# Nanobody variants against a gamma-glutamyl cyclotransferase

Target, a gamma-glutamyl cyclotransferase from Pseudomonadota: MPDETSPLPPSRWVFVYGTLRQGCSNDITRLEPPPLFVGRGRIAGILYHLGAYPGVTLGGAEWVYGEVYAIEPALEDVLDEIESLGENPTDEYIKREIDVEVNGEPLPCLVYEINPRYVLSAARVPEGDWVKFL

Starting nanobody: EVQLLESGGGEVQPGGSLRLSCAASGFTFSDNDLHWYRQAPGKQREWVSTIYIGGTTRYASSVKGRFTISRDNAKNTLYLQMSSLRAEDTAVYYCAKGTISIKEKRVYIYWGQGTLVTVKP

In silico complex, binder last:
Amino acid sequence: MPDETSPLPPSRWVFVYGTLRQGCSNDITRLEPPPLFVGRGRIAGILYHLGAYPGVTLGGAEWVYGEVYAIEPALEDVLDEIESLGENPTDEYIKREIDVEVNGEPLPCLVYEINPRYVLSAARVPEGDWVKFL
Amino acid sequence: EVQLLESGGGEVQPGGSLRLSCAASGFTFSDNDLHWYRQAPGKQREWVSTIYIGGTTRYASSVKGRFTISRDNAKNTLYLQMSSLRAEDTAVYYCAKGTISIKEKRVYIYWGQGTLVTVKP
């Protein structure tokens, strides 16, 4: 272990599957402070199309594909604001923690799950991959 | 061992320019995202700029349009071209490299020793 290393405080791992993905409208790599890319992963769930953005419900036999990033606490605050969980929160998205396998190792990742009541009439995104869909 | 060595700091008048360099060794330079951070006396270290493996660059809002990050993979050197410098840019500037250990579930940040930039009031 190098002595010059300054480990960050406990980092949050986040799995992003929609507009936060690289190249999308809320691309997480454009936010401040910027994240570190960890890898690609998938979660058990169903990806729904909600117009300009998607939502995932967790569980089941289908897969939703995305990206895992390591983030500083200040970026989590920014993500919460983007997902309407800031000062005047709605109930559209719910913060969850689930294990996401990256390179054969589970990482406990923050995921913003859509509240199921918001997808009652929503179409599914084919193959569970927002970037391929777009 | 990972080594990052900054140079190019100094005193400059407001509105002036400086070019910082970071000589890197001990890792595959071209396979890494690289960053500049800065720390003014008595303040927390803050992110300044990042250059990603693919060449995409990002900047803190406080420096956007005035600073340019670049890299020379052949020389294993990261640069920060600073222009239109202001008194509030006075800080020790650090280059940095992140390393992720998925197995340990940890992020390591390797820092250089820093180079001082002083913009006269």

The site centres on a largely hydrophobic patch of target strands, including W13, V38 and L107, which the binder's CDR3 covers with I100, I102, K105 and V107. On one side, binder I109 and W111 meet the target's N-terminal stretch around S6 and L8. On another, binder W47, R58 and S61 meet a helix and loop spanning target T29 to P34. Numbering is sequential along each chain and follows no antibody scheme.

All structures and changes in binding here are computed, not measured. Each mutant is built on and compared with the template, the best design up to that point.

## 1. Y110L

Binder Y110, in CDR3, only grazes target T5. The binder with Y110L is predicted to underperform the template. It has no reliable pose, and so faint an original contact does not explain the loss.

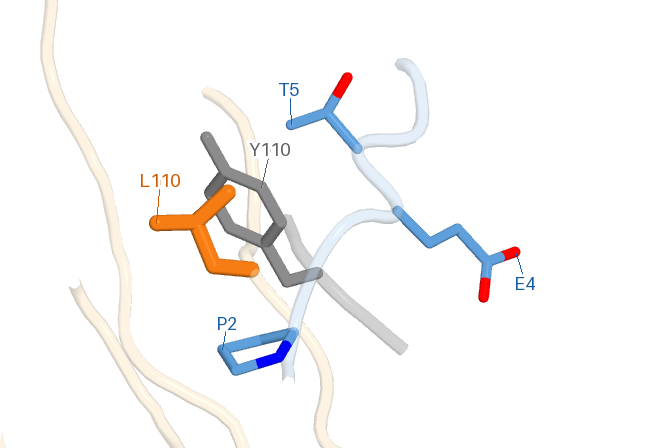
Y110L near target P2, E4 and T5, with the old side chain gray, the new one orange and target residues blue. Each close-up shows one of several predicted models, with close polar atoms joined by dashes; the text counts only contacts that most of the models share.

## 2. R106E

Binder R106, in CDR3, brushes target P7 and W13, and the replacement reverses its charge. Against the template, R106E is computed to be about equivalent, and it is not kept.

E106 still brushes W13. Elsewhere, binder Y52 settles against target T29, while binder R58 gains a salt bridge to D27 and a hydrogen bond to T29. These bring no clear net benefit, and charge at 106 seems to matter little.

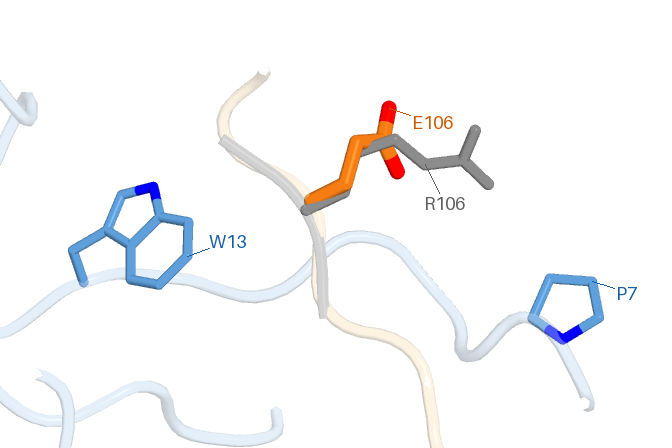
R106E beside target P7 and W13.

## 3. K105Y

Binder K105, in CDR3, hydrogen-bonds to the backbone of target P106 and lies against L107 and P108. The predicted verdict on K105Y is detrimental. No dependable pose emerges, but a rigid ring probably cannot reproduce the way lysine reaches along this strand to its backbone.

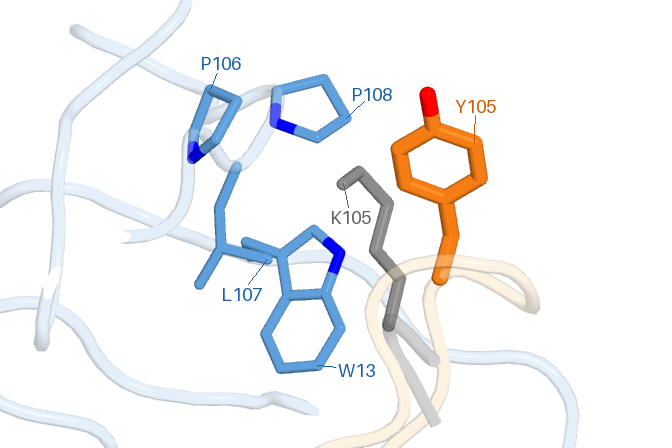
K105Y with target W13, P106, L107 and P108.

## 4. K105F

Phenylalanine replaces the same lysine, which bonds to target P106 and touches L107 and P108. This mutant is expected to bind less well than the template. Its placement is uncertain, but phenylalanine has no side-chain hydrogen-bond donor, and the two aromatic results suggest that a ring is a poor trade for a flexible amine here.

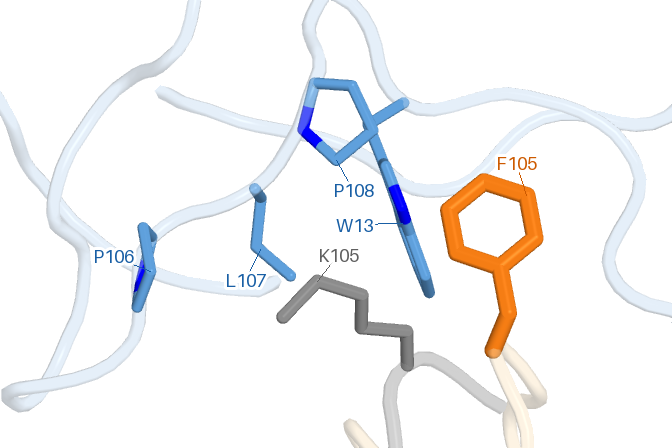
K105F with target W13, P106, L107 and P108.

## 5. V107I

Binder V107, in CDR3, rests against target L8 and W13, and isoleucine adds one carbon. Relative to the template, predicted binding is weaker. The new contacts cannot be assigned with confidence. Both side chains are hydrophobic and beta-branched, so limited room is a plausible cause.

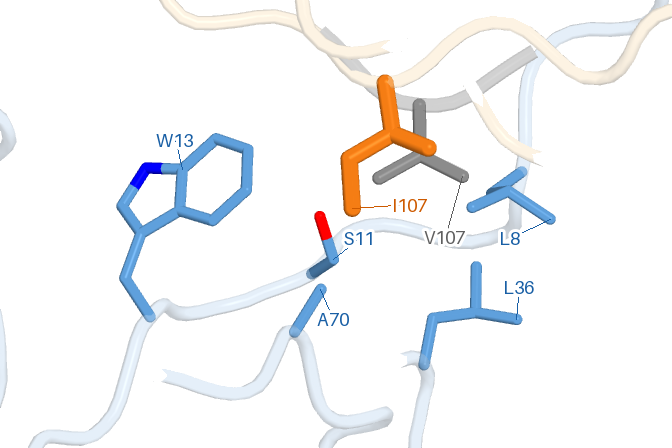
V107I among target L8, S11, W13, L36 and A70.

## 6. I102K

Binder I102, in CDR3, nestles among target V38, V102, N103, E105 and L107. The calculation judges I102K detrimental and yields no trustworthy pose. Although target E105 offers an opposite charge, the valines and leucine probably make this a costly place to bury an amine.

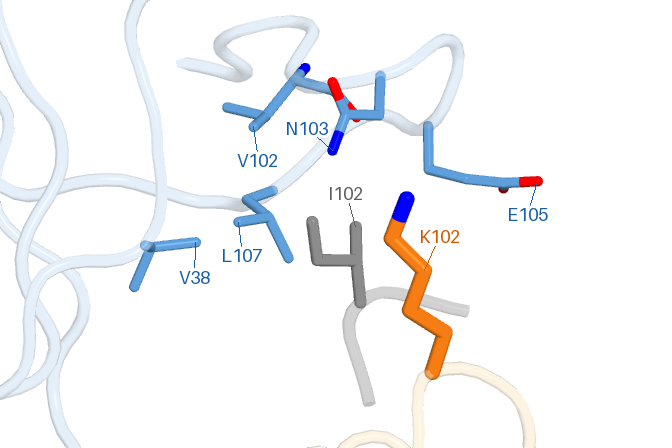
I102K overlaid on the template's pose, with target V38, V102, N103, E105 and L107.

## 7. I102N and V107N

Asparagine replaces both binder I102, in the patch around target V38 and L107, and binder V107, against L8 and W13. The double mutant is predicted to fall short of the template. Its pose is unresolved. Polar amides likely suit these hydrophobic surfaces poorly, though the two effects cannot be separated.

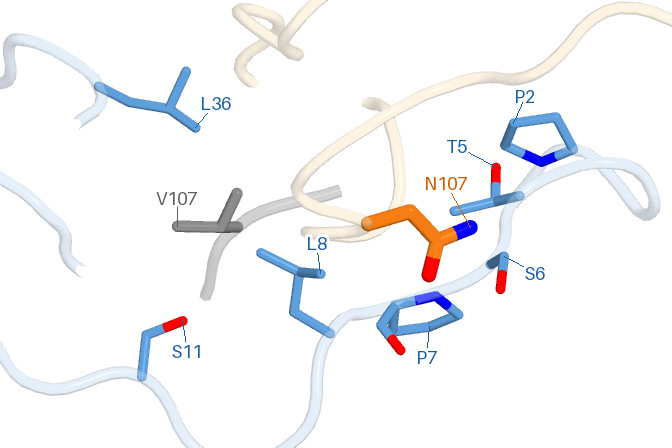
V107N overlaid on the template's pose, with target residues including S6, L8, S11 and L36.

## 8. R58M

Binder R58, in CDR2, hydrogen-bonds to the backbone of target T29 and leans on R30, despite their like charges. Compared with the template, R58M gives weaker modelled binding, with no settled pose. Methionine removes the repulsion but also the hydrogen-bond donor, which may be worth more.

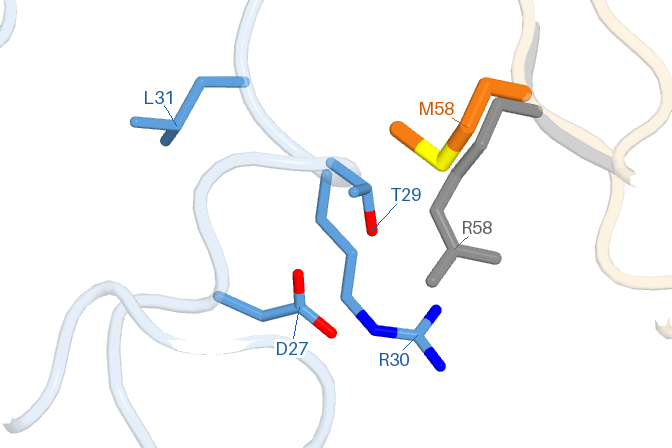
R58M near target D27, T29, R30 and L31.

## 9. H35F and R58K

Binder H35, in CDR1, lightly touches target L36, while binder R58 engages T29 and R30. The pair of replacements is predicted to be detrimental, and its contacts are uncertain. Lysine keeps the charge but may miss arginine's hydrogen-bonding geometry; H35F could equally be responsible.

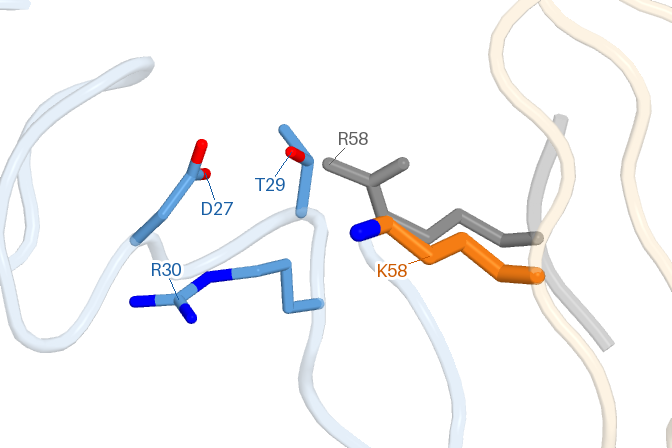
R58K near target D27, T29 and R30.

## 10. I109S

Binder I109, in CDR3, touches target L8 and forms a backbone-to-backbone hydrogen bond with S6. The binder with I109S is predicted to outbind the template by a wide margin and becomes the new template.

S109 still touches L8 but lacks the S6 bond. Binder V107 gains contact with target S11, and binder K105 loses P108. These shifts do not readily explain so large a gain, although a smaller side chain may let the target's N-terminal stretch settle more comfortably.

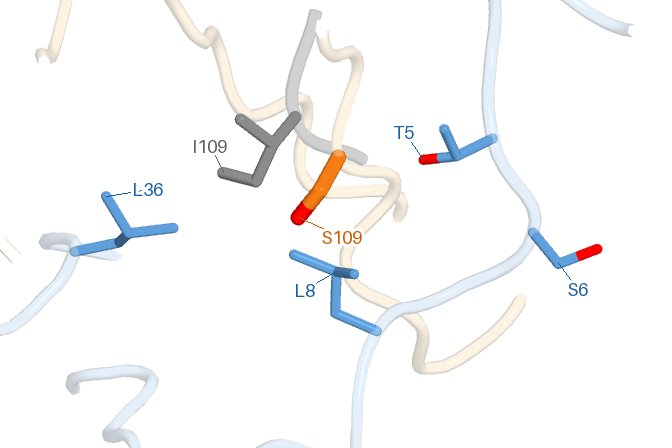
I109S with target T5, S6, L8 and L36.

## 11. I100R and S109N

In the template's CDR3, I100 covers target W13, L36 and V38, and S109 touches L8. With both replaced, computed binding is far weaker than the template's, and no reliable pose is found. Arginine would bring charge onto a hydrophobic patch, a likely penalty, but the larger residue at 109 may contribute.

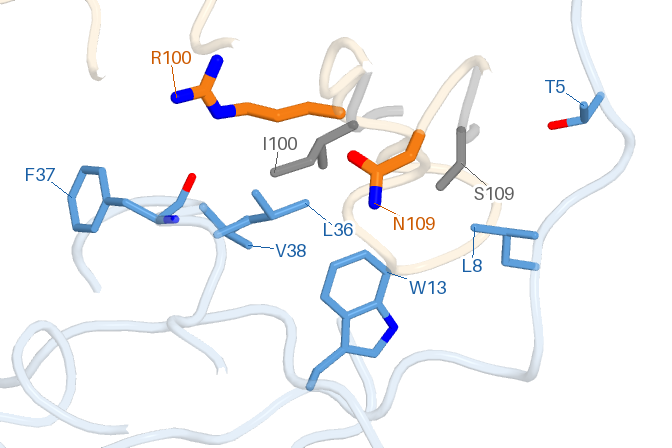
I100R and S109N overlaid on the template's pose, with target T5, L8, W13, L36, F37 and V38.

## 12. T50N and I102N

Binder T50, in CDR2, just reaches target P34, while binder I102 sits in the patch around V38 and L107. The predicted effect of the two replacements is strongly detrimental. The complex cannot be modelled confidently. Lost hydrophobic contact at 102 would agree with mutants 6 and 7, but this mutant does not isolate it.

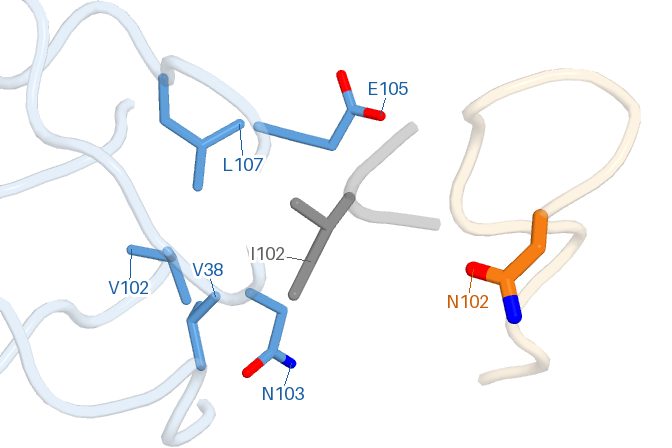
I102N overlaid on the template's pose, with target V38, V102, N103, E105 and L107.

## 13. I100E

Binder I100, lying across target W13, L36 and V38, is now replaced alone. The binder with I100E is expected to underperform the template badly. No convincing pose results, but stripping water from a carboxylate against nonpolar side chains should be costly. Taken with mutant 11, this suggests that neither charge suits the position.

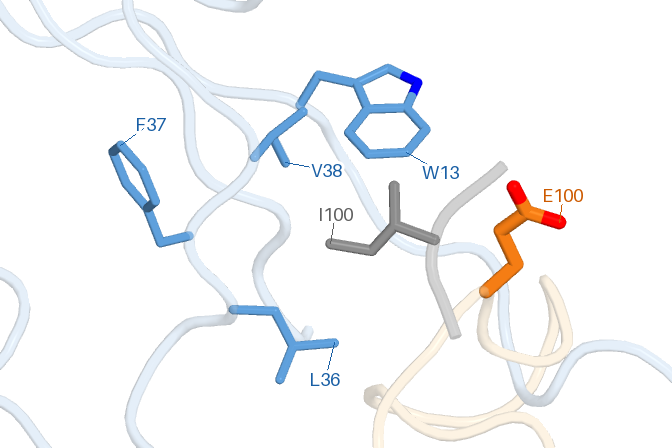
I100E overlaid on the template's pose, with target W13, L36, F37 and V38.

## 14. L34M and G54D

Neither binder L34, in CDR1, nor G54, in CDR2, touches the target consistently. Against the template, the double mutant shows stronger predicted binding, and both replacements are carried forward.

M34 and D54 also lack lasting contacts, though binder framework residue Y37 now meets target L8. An indirect effect on loop shape is possible, but the contacts reveal neither the cause nor which replacement matters.

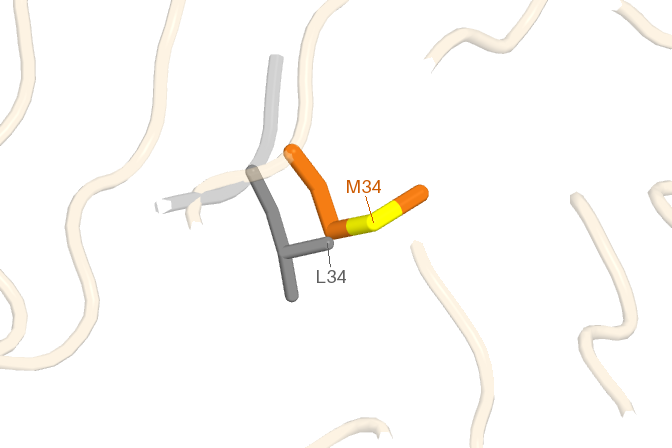
L34M, with no target residue close enough to be drawn.

## 15. K105M and Y110R

Binder K105 bonds to the backbone of target P106 and lies along P106 and L107, whereas binder Y110 has no persistent contact in this template. The calculation finds the pair strongly detrimental.

The pose shifts: M105 lies against target W13, R110 makes no regular contact, and binder Y37 loses target L8 and E72, including its hydrogen bond to the latter. Losing the lysine's backbone bond would fit mutants 3 and 4, but mutant 1 suggests that replacing Y110 can also carry a cost.

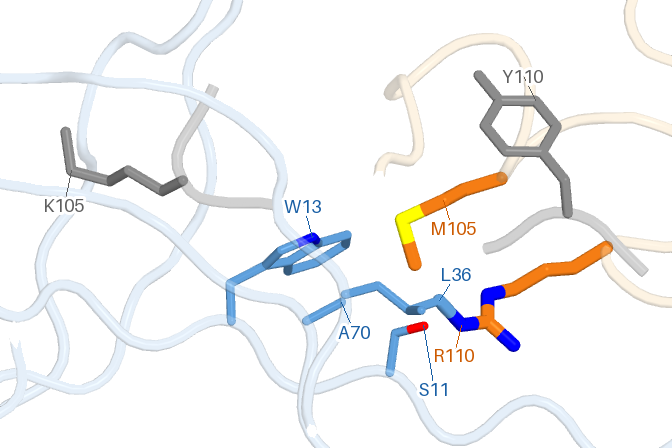
K105M and Y110R, with the template overlaid on the new pose, near target S11, W13, L36 and A70.

## 16. I102Y

In this template, binder I102 contacts target V38, N103, E105 and L107. The binder with I102Y is predicted to trail the template.

Y102 hydrogen-bonds to the backbone of target V38 and touches V38, V102, N103 and E105, but not L107. Binder V107 gains target L36, while binder I100 loses W13. The bulky ring may disturb the seating of CDR3 by more than its new bond repays.

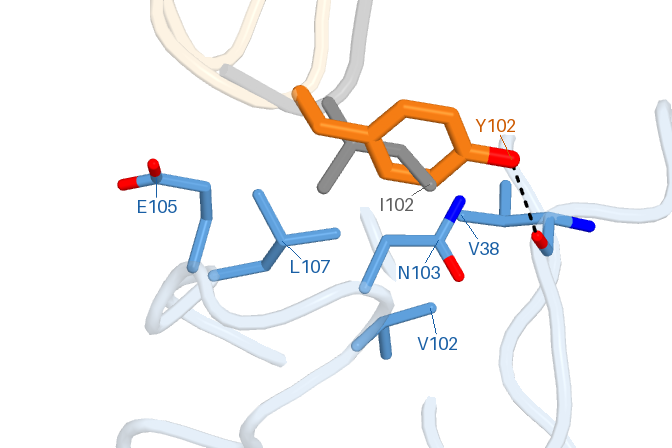
I102Y with target V38, V102, N103, E105 and L107.

## 17. G98F

Binder G98, at the start of CDR3, has no side chain and no stable target contact. Against the template, G98F gives far stronger predicted binding and is kept.

F98 rests on target L36, while binder Y37 and W111 both lose contact with L8. The ring probably fills vacant space over the hydrophobic strand, outweighing what is lost at the N-terminal stretch.

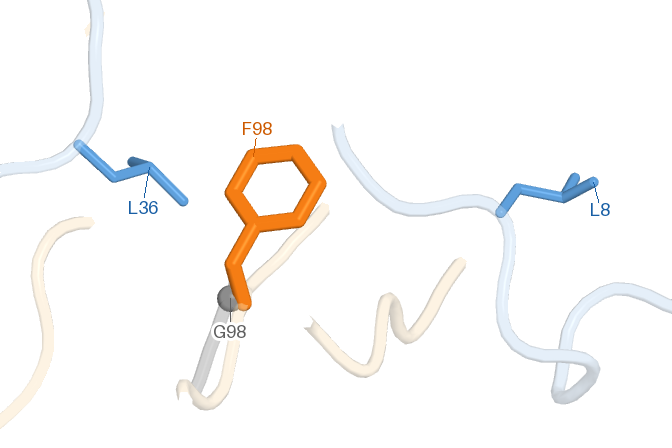
G98F beside target L8 and L36.

## The resulting design

Mutant 17 is the best overall. It carries L34M, G54D, G98F and I109S, ranks far above the start in predicted binding, and has a confidently modelled interface.

Final nanobody: EVQLLESGGGEVQPGGSLRLSCAASGFTFSDNDMHWYRQAPGKQREWVSTIYIDGTTRYASSVKGRFTISRDNAKNTLYLQMSSLRAEDTAVYYCAKFTISIKEKRVYSYWGQGTLVTVKP

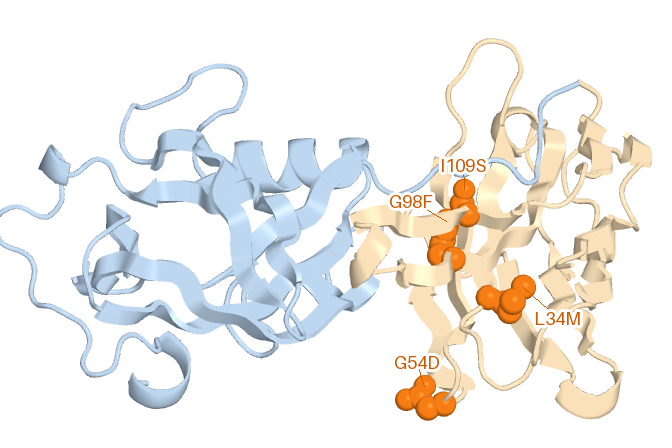
The whole final complex, with the target pale blue, the binder pale orange and side chains that differ from the start as orange spheres.

## What this target wants from a binder

The predictions favor a hydrophobic CDR3 face over the target's strands. Binder F98 covers L36, I100 spans W13, L36 and V38, I102 reaches V38 and L107, and V107 meets P10 and W13. The preferred size depends on position: an aromatic ring at 98, isoleucine at 100 and 102, valine at 107, and a small serine beside this core at 109.

Around the core, they favor side chains that hydrogen-bond to the target's backbone: binder K105 to P106, and binder R58 to T29, R30 and L31. The binder's framework also takes part, with Y37 bonding to target E72, W47 lying on E32 to P34, and the backbone of S61 bonding to E32, although no mutant tests these three. Binder M34 and D54 are supported only as a pair.

The predictions argue against charge at binder 100 or 102, extra bulk at 102 or 107, aromatic rings at 105, methionine at 58 and leucine at 110. Asparagine in the hydrophobic core also looks unfavorable, though that evidence comes only from double mutants.